# Nanobody mutations against a TIGR02450 family Trp-rich protein

The target is a bacterial TIGR02450 family Trp-rich protein.

Target sequence: MNTFSTDTLLFSKWTKESRHELTERFYLVVACQRDAQGQLQQVVMQDINTLLEQEMDWHELEDPAHWHMGWN

Starting nanobody: EVQLVESGGGLVQAGGSLRLFCAASGFTFGISAMAWLRQAPGKRREWVAYINDDDLIFYADSVRDRFTISRDNAKNTVSLQMNSLKPEDTAIYFCAAHERSLVRRRTDGEPNVHWGQGTQVTVSS

Predicted starting complex, target first:
């Protein structure tokens, strides 16, 4: 399980793991969407090679089968 | 309409310098993320440098300490200063922009991503 603080997610660097792709994809967290109590709900991830953004549940970043920290 | 126009490319000897410019029009420049990418013959396009509306800046490892990205919101331009150029820097360089939509948070923004046509940089040994 990836270990990180939700308070430091904004502008953090991530790589999406893929069993099917020949190359890894680099992402930047560009927004954190929080509820009225300040609890993180969704993150907006920007693919650095396409600049396309996607929203996703922040808990997905905890799964090392799909994500790892850094652009490496 | 939306336009990104690159300029400043050309032929330069190894060790030389070039400055690329990207002039933007037709979208809200001040809330946009901007990037330079490059594509060498026979290779996939790769990112080179990134700057967003908070002036957060990142570089690919291959260009770190040699290239500098900057933006001028008053002129709607982003530039890439390229120093200590190497033959492996030879590529078509593209300017790209993502214009963030404040009202379309749930839609993937392919219409919000714009590309220039590219400018050739050739570094001879």
């Amino acid at each position: 399980m990836n270990t990180f603080s939700t308070d430091t997610l904004l502008f953090s660097k991530w790589t999406k793991e893929s069993r099917h792709e020949l190359t890894e994809r680099f992402y930047l967290v560009v927004a954190c969407q929080r509820d009225a109590q300040g609890q993180l709900q969704q993150v907006v991830m920007q693919d650095i090679n396409t600049l396309l953004e996607q929203e996703m549940d922040w808990h997905e970043l905890e799964d090392p089968a799909h994500w790892h920290m850094g652009w490496n | 309409e939306v336009q990104l126009v690159e300029s400043g490319g050309g032929l330069v000897q190894a060790g030389g310098s070039l400055r690329l410019f990207c002039a933007a029009s037709g979208f809200t420049f001040g809330i946009s993320a901007m990037a330079w990418l490059r594509q060498a013959p026979g290779k996939r396009r790769e990112w080179v440098a990134y700057i967003n509306d908070d002036d957060l800046i990142f570089y690919a490892d291959s260009v770190r300490d040699r290239f500098t990205i900057s933006r001028d919101n008053a002129k709607n331009t982003v530039s890439l200063q390229m120093n200590s150029l190497k033959p492996e820097d030879t590529a078509i360089y593209f300017c790209a922009a993502h214009e963030r939509s404040l009202v379309r948070r749930r839609t993937d923004g392919e219409p919000n991503v714009h590309w220039g046509q590219g400018t050739q940089v050739t570094v001879s040994s």

All structures and effects on binding are predicted and scored by computer, not measured.

## CDR2 and the surface around target L28

The first candidate combines Y50N and F58Y in CDR2 (residues are numbered sequentially along each chain). It is far inferior by the score to the starting design, which remains the incumbent. In that design, Y50 lies against target L28, Q46, I48 and L51 and hydrogen-bonds to Q46, while F58 covers target K13, L28 and W71. The candidate cannot be placed on the target with confidence. Asparagine is probably too short and polar to replace a ring on this mostly hydrophobic surface, though the added hydroxyl at 58 may also contribute.

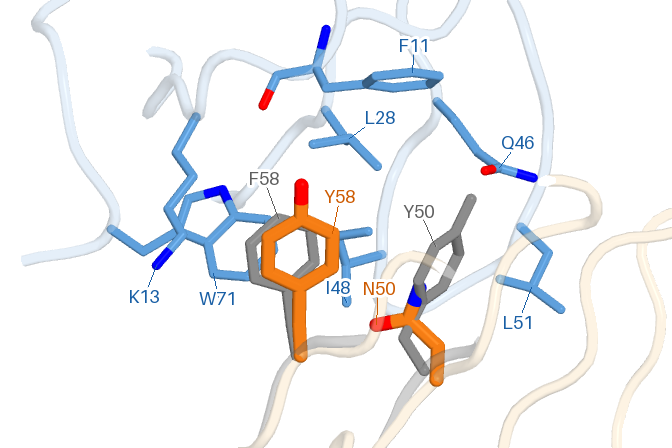
Y50N and F58Y laid onto the earlier pose, with old side chains in gray, new ones in orange and target residues, including L28, Q46 and W71, in blue. Each close-up shows one of several predicted models, with close polar atoms joined by dashes; the discussion ignores those that don't recur across predictions.

## CDR3 and CDR1 beside target L51

H98R, at the base of CDR3, is far inferior by the score. The incumbent's histidine rests on target L51 and E53 and forms a hydrogen bond with E53. Arginine might seem a natural partner for that glutamate, but no reliable complex is predicted with it. The likely reading is that fit matters more than charge here.

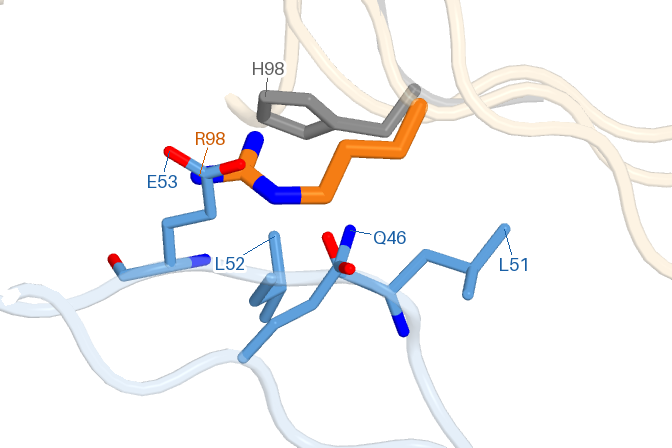
H98R laid onto the earlier pose, near target Q46, L51, L52 and E53.

With H98Y, the candidate is also far inferior to the incumbent. Tyrosine offers a ring and a hydrogen-bonding group, both of which histidine uses against target L51 and E53, yet the binding mode becomes uncertain. Its larger ring and more distant polar tip may not suit the available space.

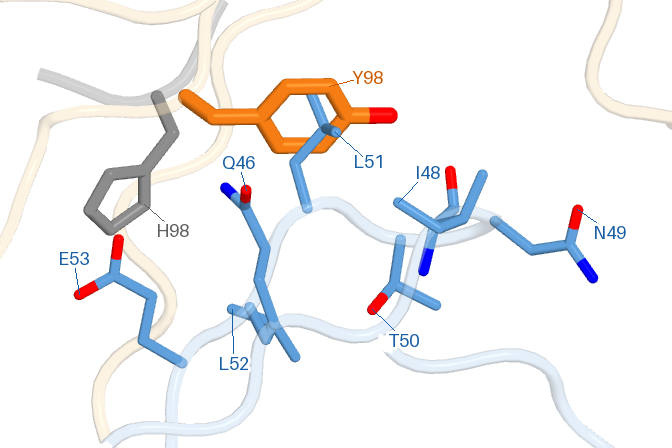
H98Y laid onto the earlier pose, beside target Q46 and the stretch from I48 to E53.

In CDR1, A33P proves far inferior by the score. A33 only grazes target Q46 and L51, so lost contacts hardly explain why the candidate has no dependable placement. Proline removes a backbone NH and restricts the chain, which could distort the end of the loop.

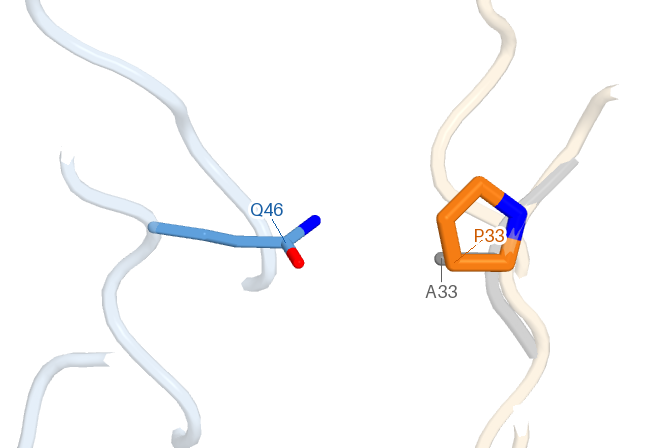
A33P laid onto the earlier pose, with target Q46.

A33L is likewise far inferior. Leucine could in principle build on alanine's light contact with target Q46 and L51, but the prediction does not settle on a complex. Together with the proline result, this suggests that position 33 has room for little more than a methyl group.

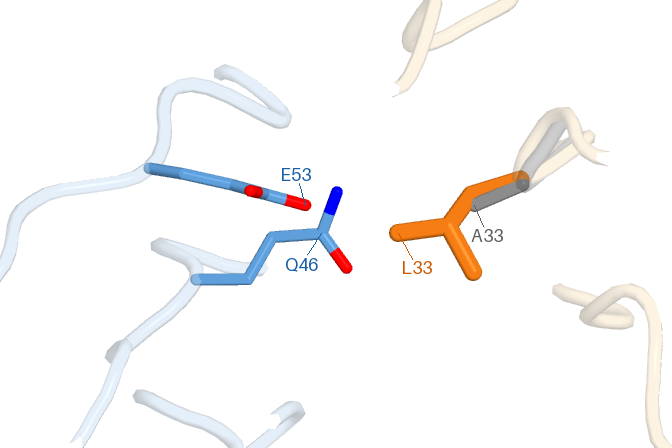
A33L laid onto the earlier pose, with target Q46 and E53.

## The binder's rings on target L51

By the score, Y50A is far inferior to the incumbent. It removes both the ring that covers target L28, I48 and L51 and the hydroxyl available to target Q46, and no trustworthy pose remains. Because F58 is unchanged, this candidate shows that losing the tyrosine is enough to undo the predicted interface.

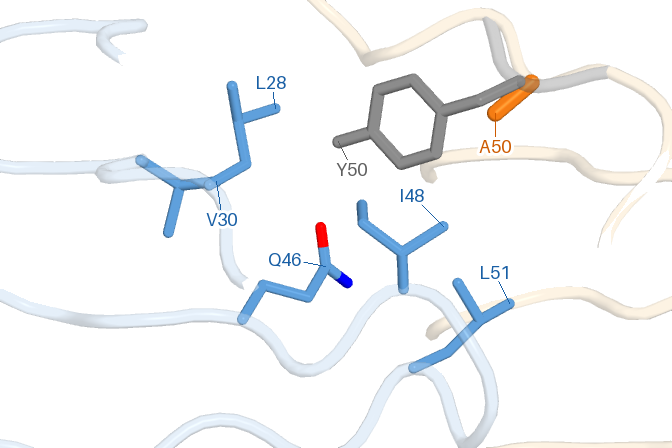
Y50A laid onto the earlier pose, facing target L28, V30, Q46, I48 and L51.

H98L gives a far inferior candidate. Leucine is chemically suited to target L51, but its side chain cannot replace histidine's hydrogen bond to target E53, and the nanobody's position is left unresolved. Since charged, aromatic and aliphatic replacements all fare badly, the site seems to favor histidine's compact, flat, polar ring.

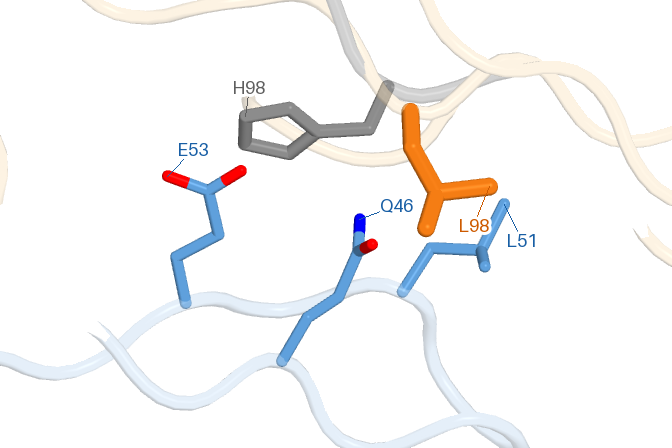
H98L laid onto the earlier pose, near target Q46, L51 and E53.

## CDR3 along the target strand from L51 to E55

D108N with G109N scores about level with the incumbent and is not carried forward. Neither original residue has a steady contact with the target. In the candidate, N108 brushes target E53 and Q54, N109 finds no lasting partner, and framework R44 stops resting on target T23. Removing a negative charge near this acidic strand brings no evident benefit, at least in this pairing.

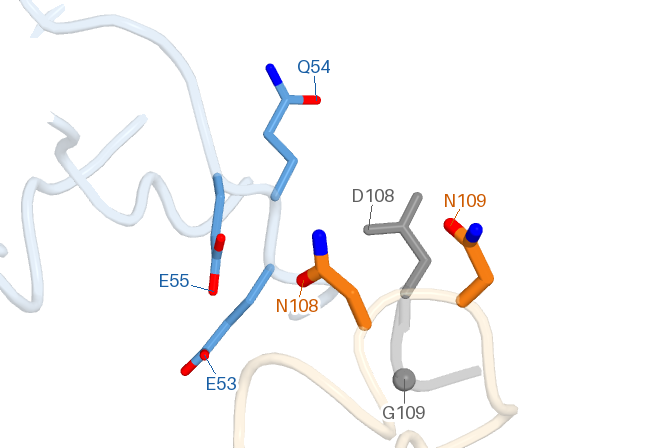
D108N and G109N, with target E53, Q54 and E55.

The pair R106G and V113L is inferior by the score. R106 has no consistent target contact, whereas G106 makes a backbone hydrogen bond to target E55. L113 sits on target L51 and L52 just as valine does, and binder H98 loses its hydrogen bond to target E53. The bulkier leucine may shift the base of the loop, but the two mutations' effects are not separated here.

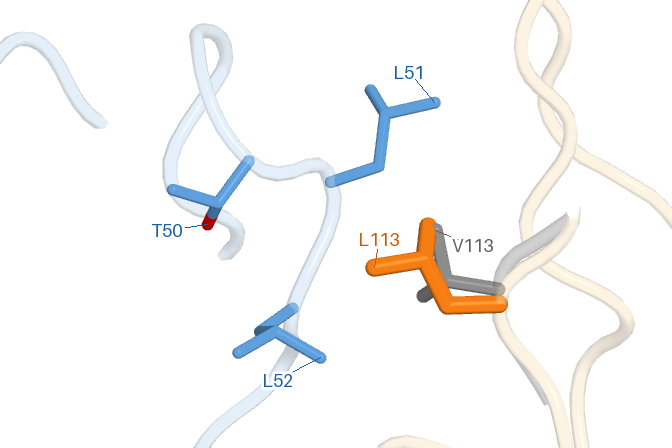
V113L, with target T50, L51 and L52.

Combining R106G with G109N gives a candidate that is far superior by the score and becomes the incumbent. The mutated positions, previously without steady contacts, touch the target only lightly: G106 at E53, Q54 and E55, and N109 at L52. The larger changes involve the residues between them. Binder T107 now lies against target Q54, while D108 meets target L52 and forms a backbone-to-backbone hydrogen bond with target E53. In exchange, E53 loses its hydrogen bond from binder H98 and its salt bridge with binder R100.

The loop appears to settle alongside the target strand, perhaps because moving a glycine from 109 to 106 changes where the backbone can bend. Each mutation has already appeared with a different partner without a gain, so the credit goes to the pair.

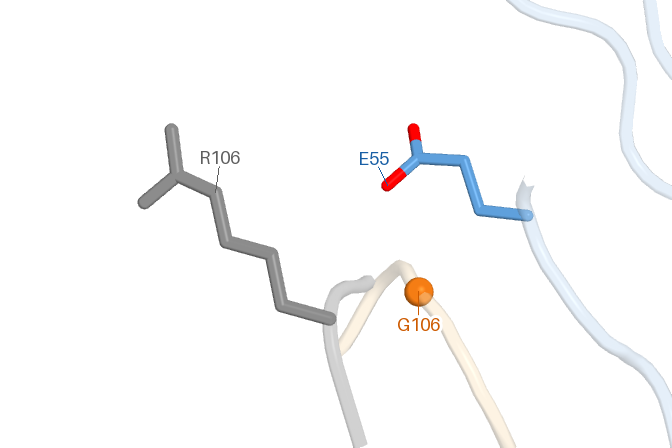
R106G, with target E55.

Against this new incumbent, H98R with D108N is far inferior. H98 still rests on target L51 and E53 in the incumbent. D108 contacts target L52 and E53 and hydrogen-bonds to the E53 backbone, despite the two negative charges lying close together. Asparagine would relieve that repulsion, yet the candidate yields no credible complex. H98R is already damaging alone in the starting design and may account for the result, leaving the effect of D108N unknown.

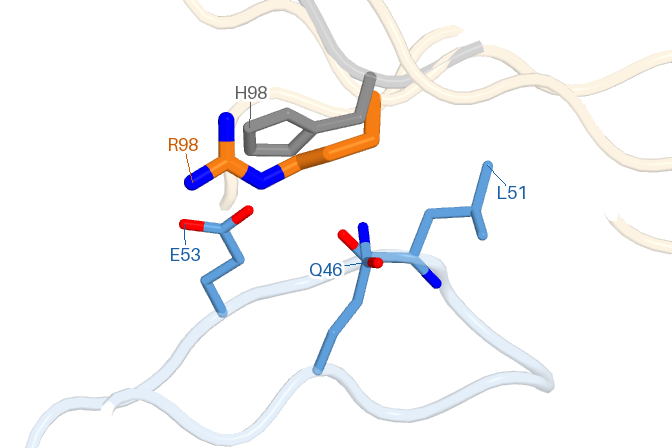
H98R laid onto the earlier pose, with target Q46, L51 and E53.

## CDR2 over target F11, L28 and W71

Y50G together with L56F is far inferior by the score. Glycine gives up the tyrosine's contacts with target L28, I48 and L51 and its hydrogen bond to target Q46. Phenylalanine adds bulk where L56 meets target F11 and L28. The candidate has no well-defined pose, which matches Y50A and so says little about L56F itself.

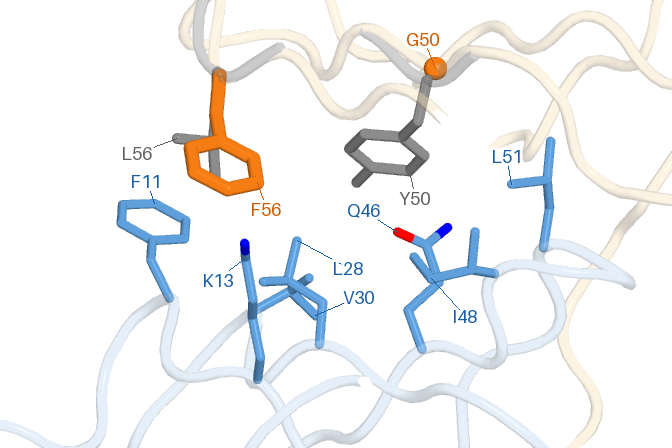
Y50G and L56F laid onto the earlier pose, among target residues including F11, L28, Q46 and I48.

F58L is superior by the score and joins R106G and G109N in the incumbent. Leucine keeps phenylalanine's contacts with target L28 and W71 but no longer reaches target K13. In the framework, W47 gains packing against target N49 and recovers the backbone hydrogen bond to it seen in the starting design, and W115 comes to rest on target T50. Binder Y50 loses its packing against target Q46 while keeping the hydrogen bond, and D108 leaves target L52. A smaller hydrophobic side chain at 58 may let the framework sit more snugly on the target's loop.

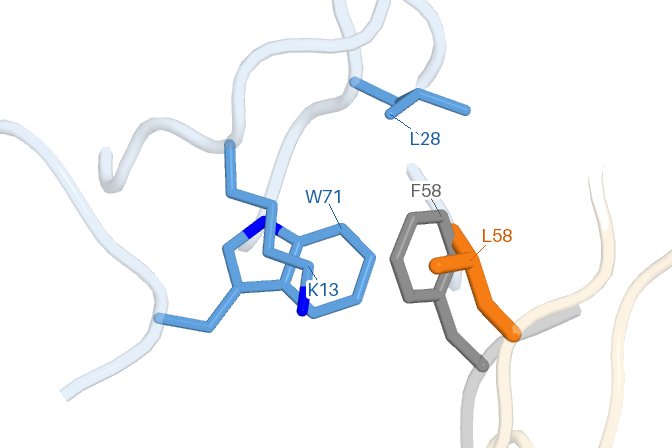
F58L, with target K13, L28 and W71.

## The middle of CDR3 near target E53 and E55

T107L leaves the score essentially unchanged, and the incumbent keeps its threonine. In that design T107 only skims target E53 and Q54, and leucine similarly skims E53. Nearby, binder R104 moves its salt bridge from target E53 to E55 and leaves target V44. Binder R105 gains contact with target V30, and Y50 again lies against target Q46. These exchanges may cancel out, and extra hydrophobic surface at 107 seems to find little to cover.

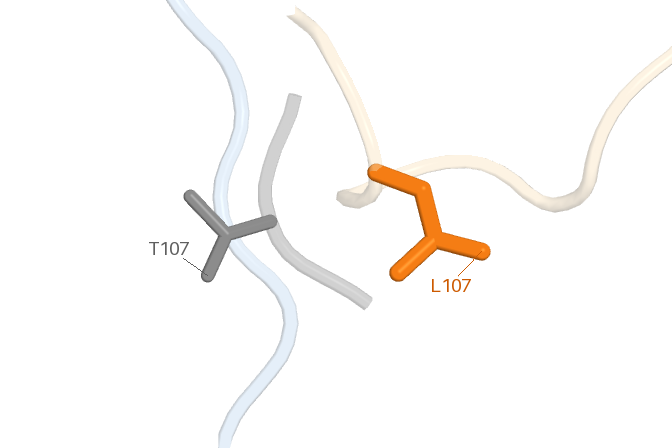
T107L with the old binder laid onto the new pose, and no target residue near enough to be drawn.

The candidate carrying L56W and R104Y is far inferior to the incumbent. L56 normally contacts target F11 and L28, while R104 stretches over target V44 and E55 and forms a salt bridge with target E53. With two large aromatics in their place, the complex is no longer predicted with confidence. Tryptophan may crowd its site and tyrosine lacks the charge that suits the glutamates, so either or both could be responsible.

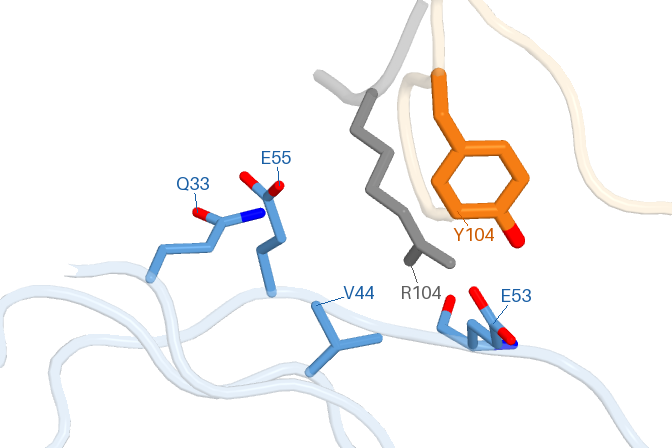
R104Y laid onto the earlier pose, with target Q33, V44, E53 and E55.

## Binder position 50 and target Q46

Y50F is far inferior by the score. Phenylalanine still covers target L28, I48 and L51 and lies against target Q46, but it cannot make tyrosine's hydrogen bond to that glutamine. Binder R100 regains its salt bridge with target E53. Meanwhile R104 leaves target V44, W115 leaves target T50, and G106 loses its backbone pairing with target E55. Since only a hydroxyl is removed, its bond to Q46 plausibly helps align the wider interface.

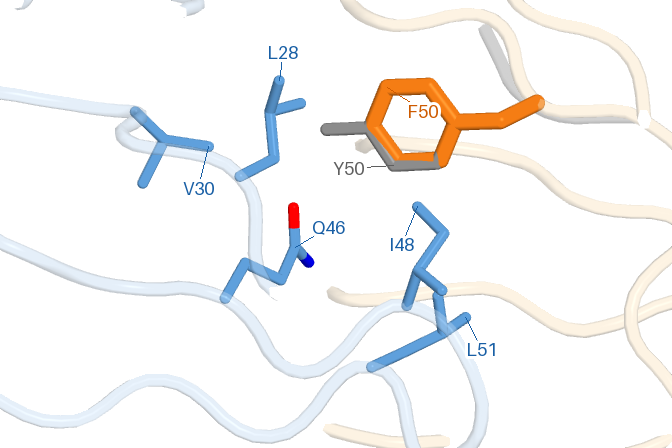
Y50F, with target L28, V30, Q46, I48 and L51.

Paired with R104H, Y50F is again far inferior to the incumbent. The ring keeps its hydrophobic contacts without the bond to target Q46. Histidine, shorter than arginine and mostly uncharged, holds none of R104's contacts with target V44, E53 and E55. Framework W47 and W115 also lose their hold on target N49 and T50, respectively. Y50F alone causes a large drop, so any added cost of R104H is unclear.

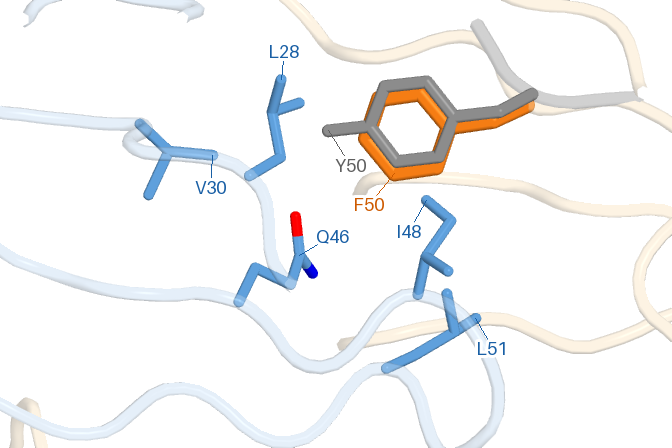
Y50F in the double mutant, with target L28, V30, Q46, I48 and L51.

Y50Q with G106K comes out far inferior by the score. Glutamine could hydrogen-bond to target Q46, but it has no ring to spread over target L28, I48 and L51. Lysine could complement target E55, but it may disfavor the conformation in which G106 pairs with that residue's backbone. The pose is too uncertain to tell these effects apart, although the result agrees with every other replacement of Y50.

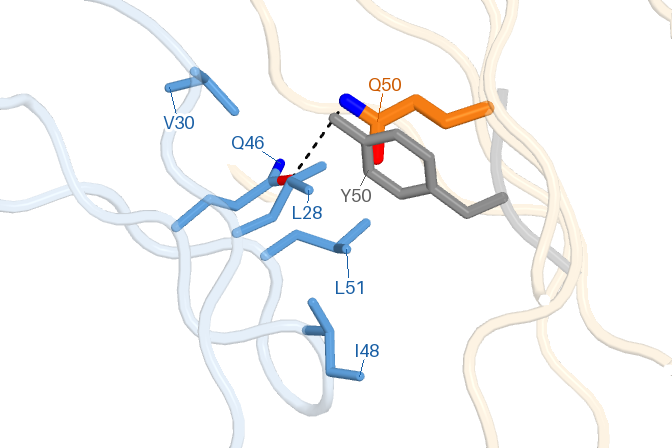
Y50Q, with target L28, V30, Q46, I48 and L51.

## The whole interface

The best design overall carries F58L, R106G and G109N. It is far superior by the score to the starting nanobody, and its interface is confidently predicted.

Final sequence: EVQLVESGGGLVQAGGSLRLFCAASGFTFGISAMAWLRQAPGKRREWVAYINDDDLILYADSVRDRFTISRDNAKNTVSLQMNSLKPEDTAIYFCAAHERSLVRRGTDNEPNVHWGQGTQVTVSS

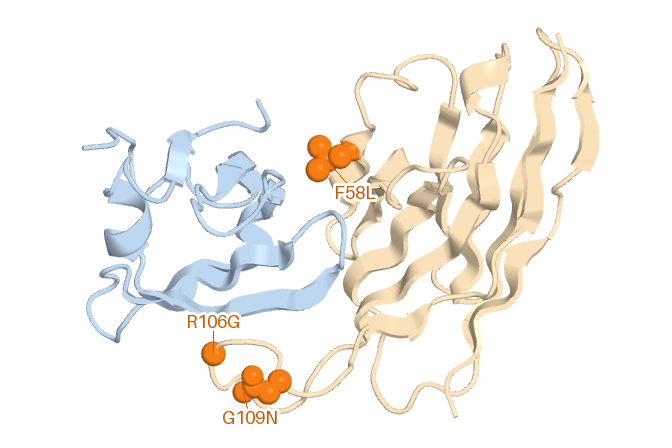
The final complex, with the target in pale blue, the binder in pale orange and the side chains that differ from the start as orange spheres.

The predictions favor a binder built around tyrosine at 50, with its ring on target L28, I48 and L51 and its hydroxyl bonded to target Q46. Beside it they favor histidine at 98, against target L51 and E53, and the small alanine at 33. Leucines at 56 and 58 suit the hydrophobic patch of target F11, L28 and W71. Binder A35, L37, W47, V113 and W115 line the target segment from I48 to L52, and R44 meets target T23, though none of these is tested alone.

In CDR3, the predictions favor G106 and N109 together, with the backbones of binder residues 106 and 108 paired to target E55 and E53, and arginine at 104 beside those glutamates. Position 107 accepts threonine or leucine. The predictions argue against replacing Y50 or H98, even with similar side chains, and against enlarging A33. Aromatics at 56, leucine at 113 and the loss of R104 or G106 also call for caution, although these appear only alongside other mutations.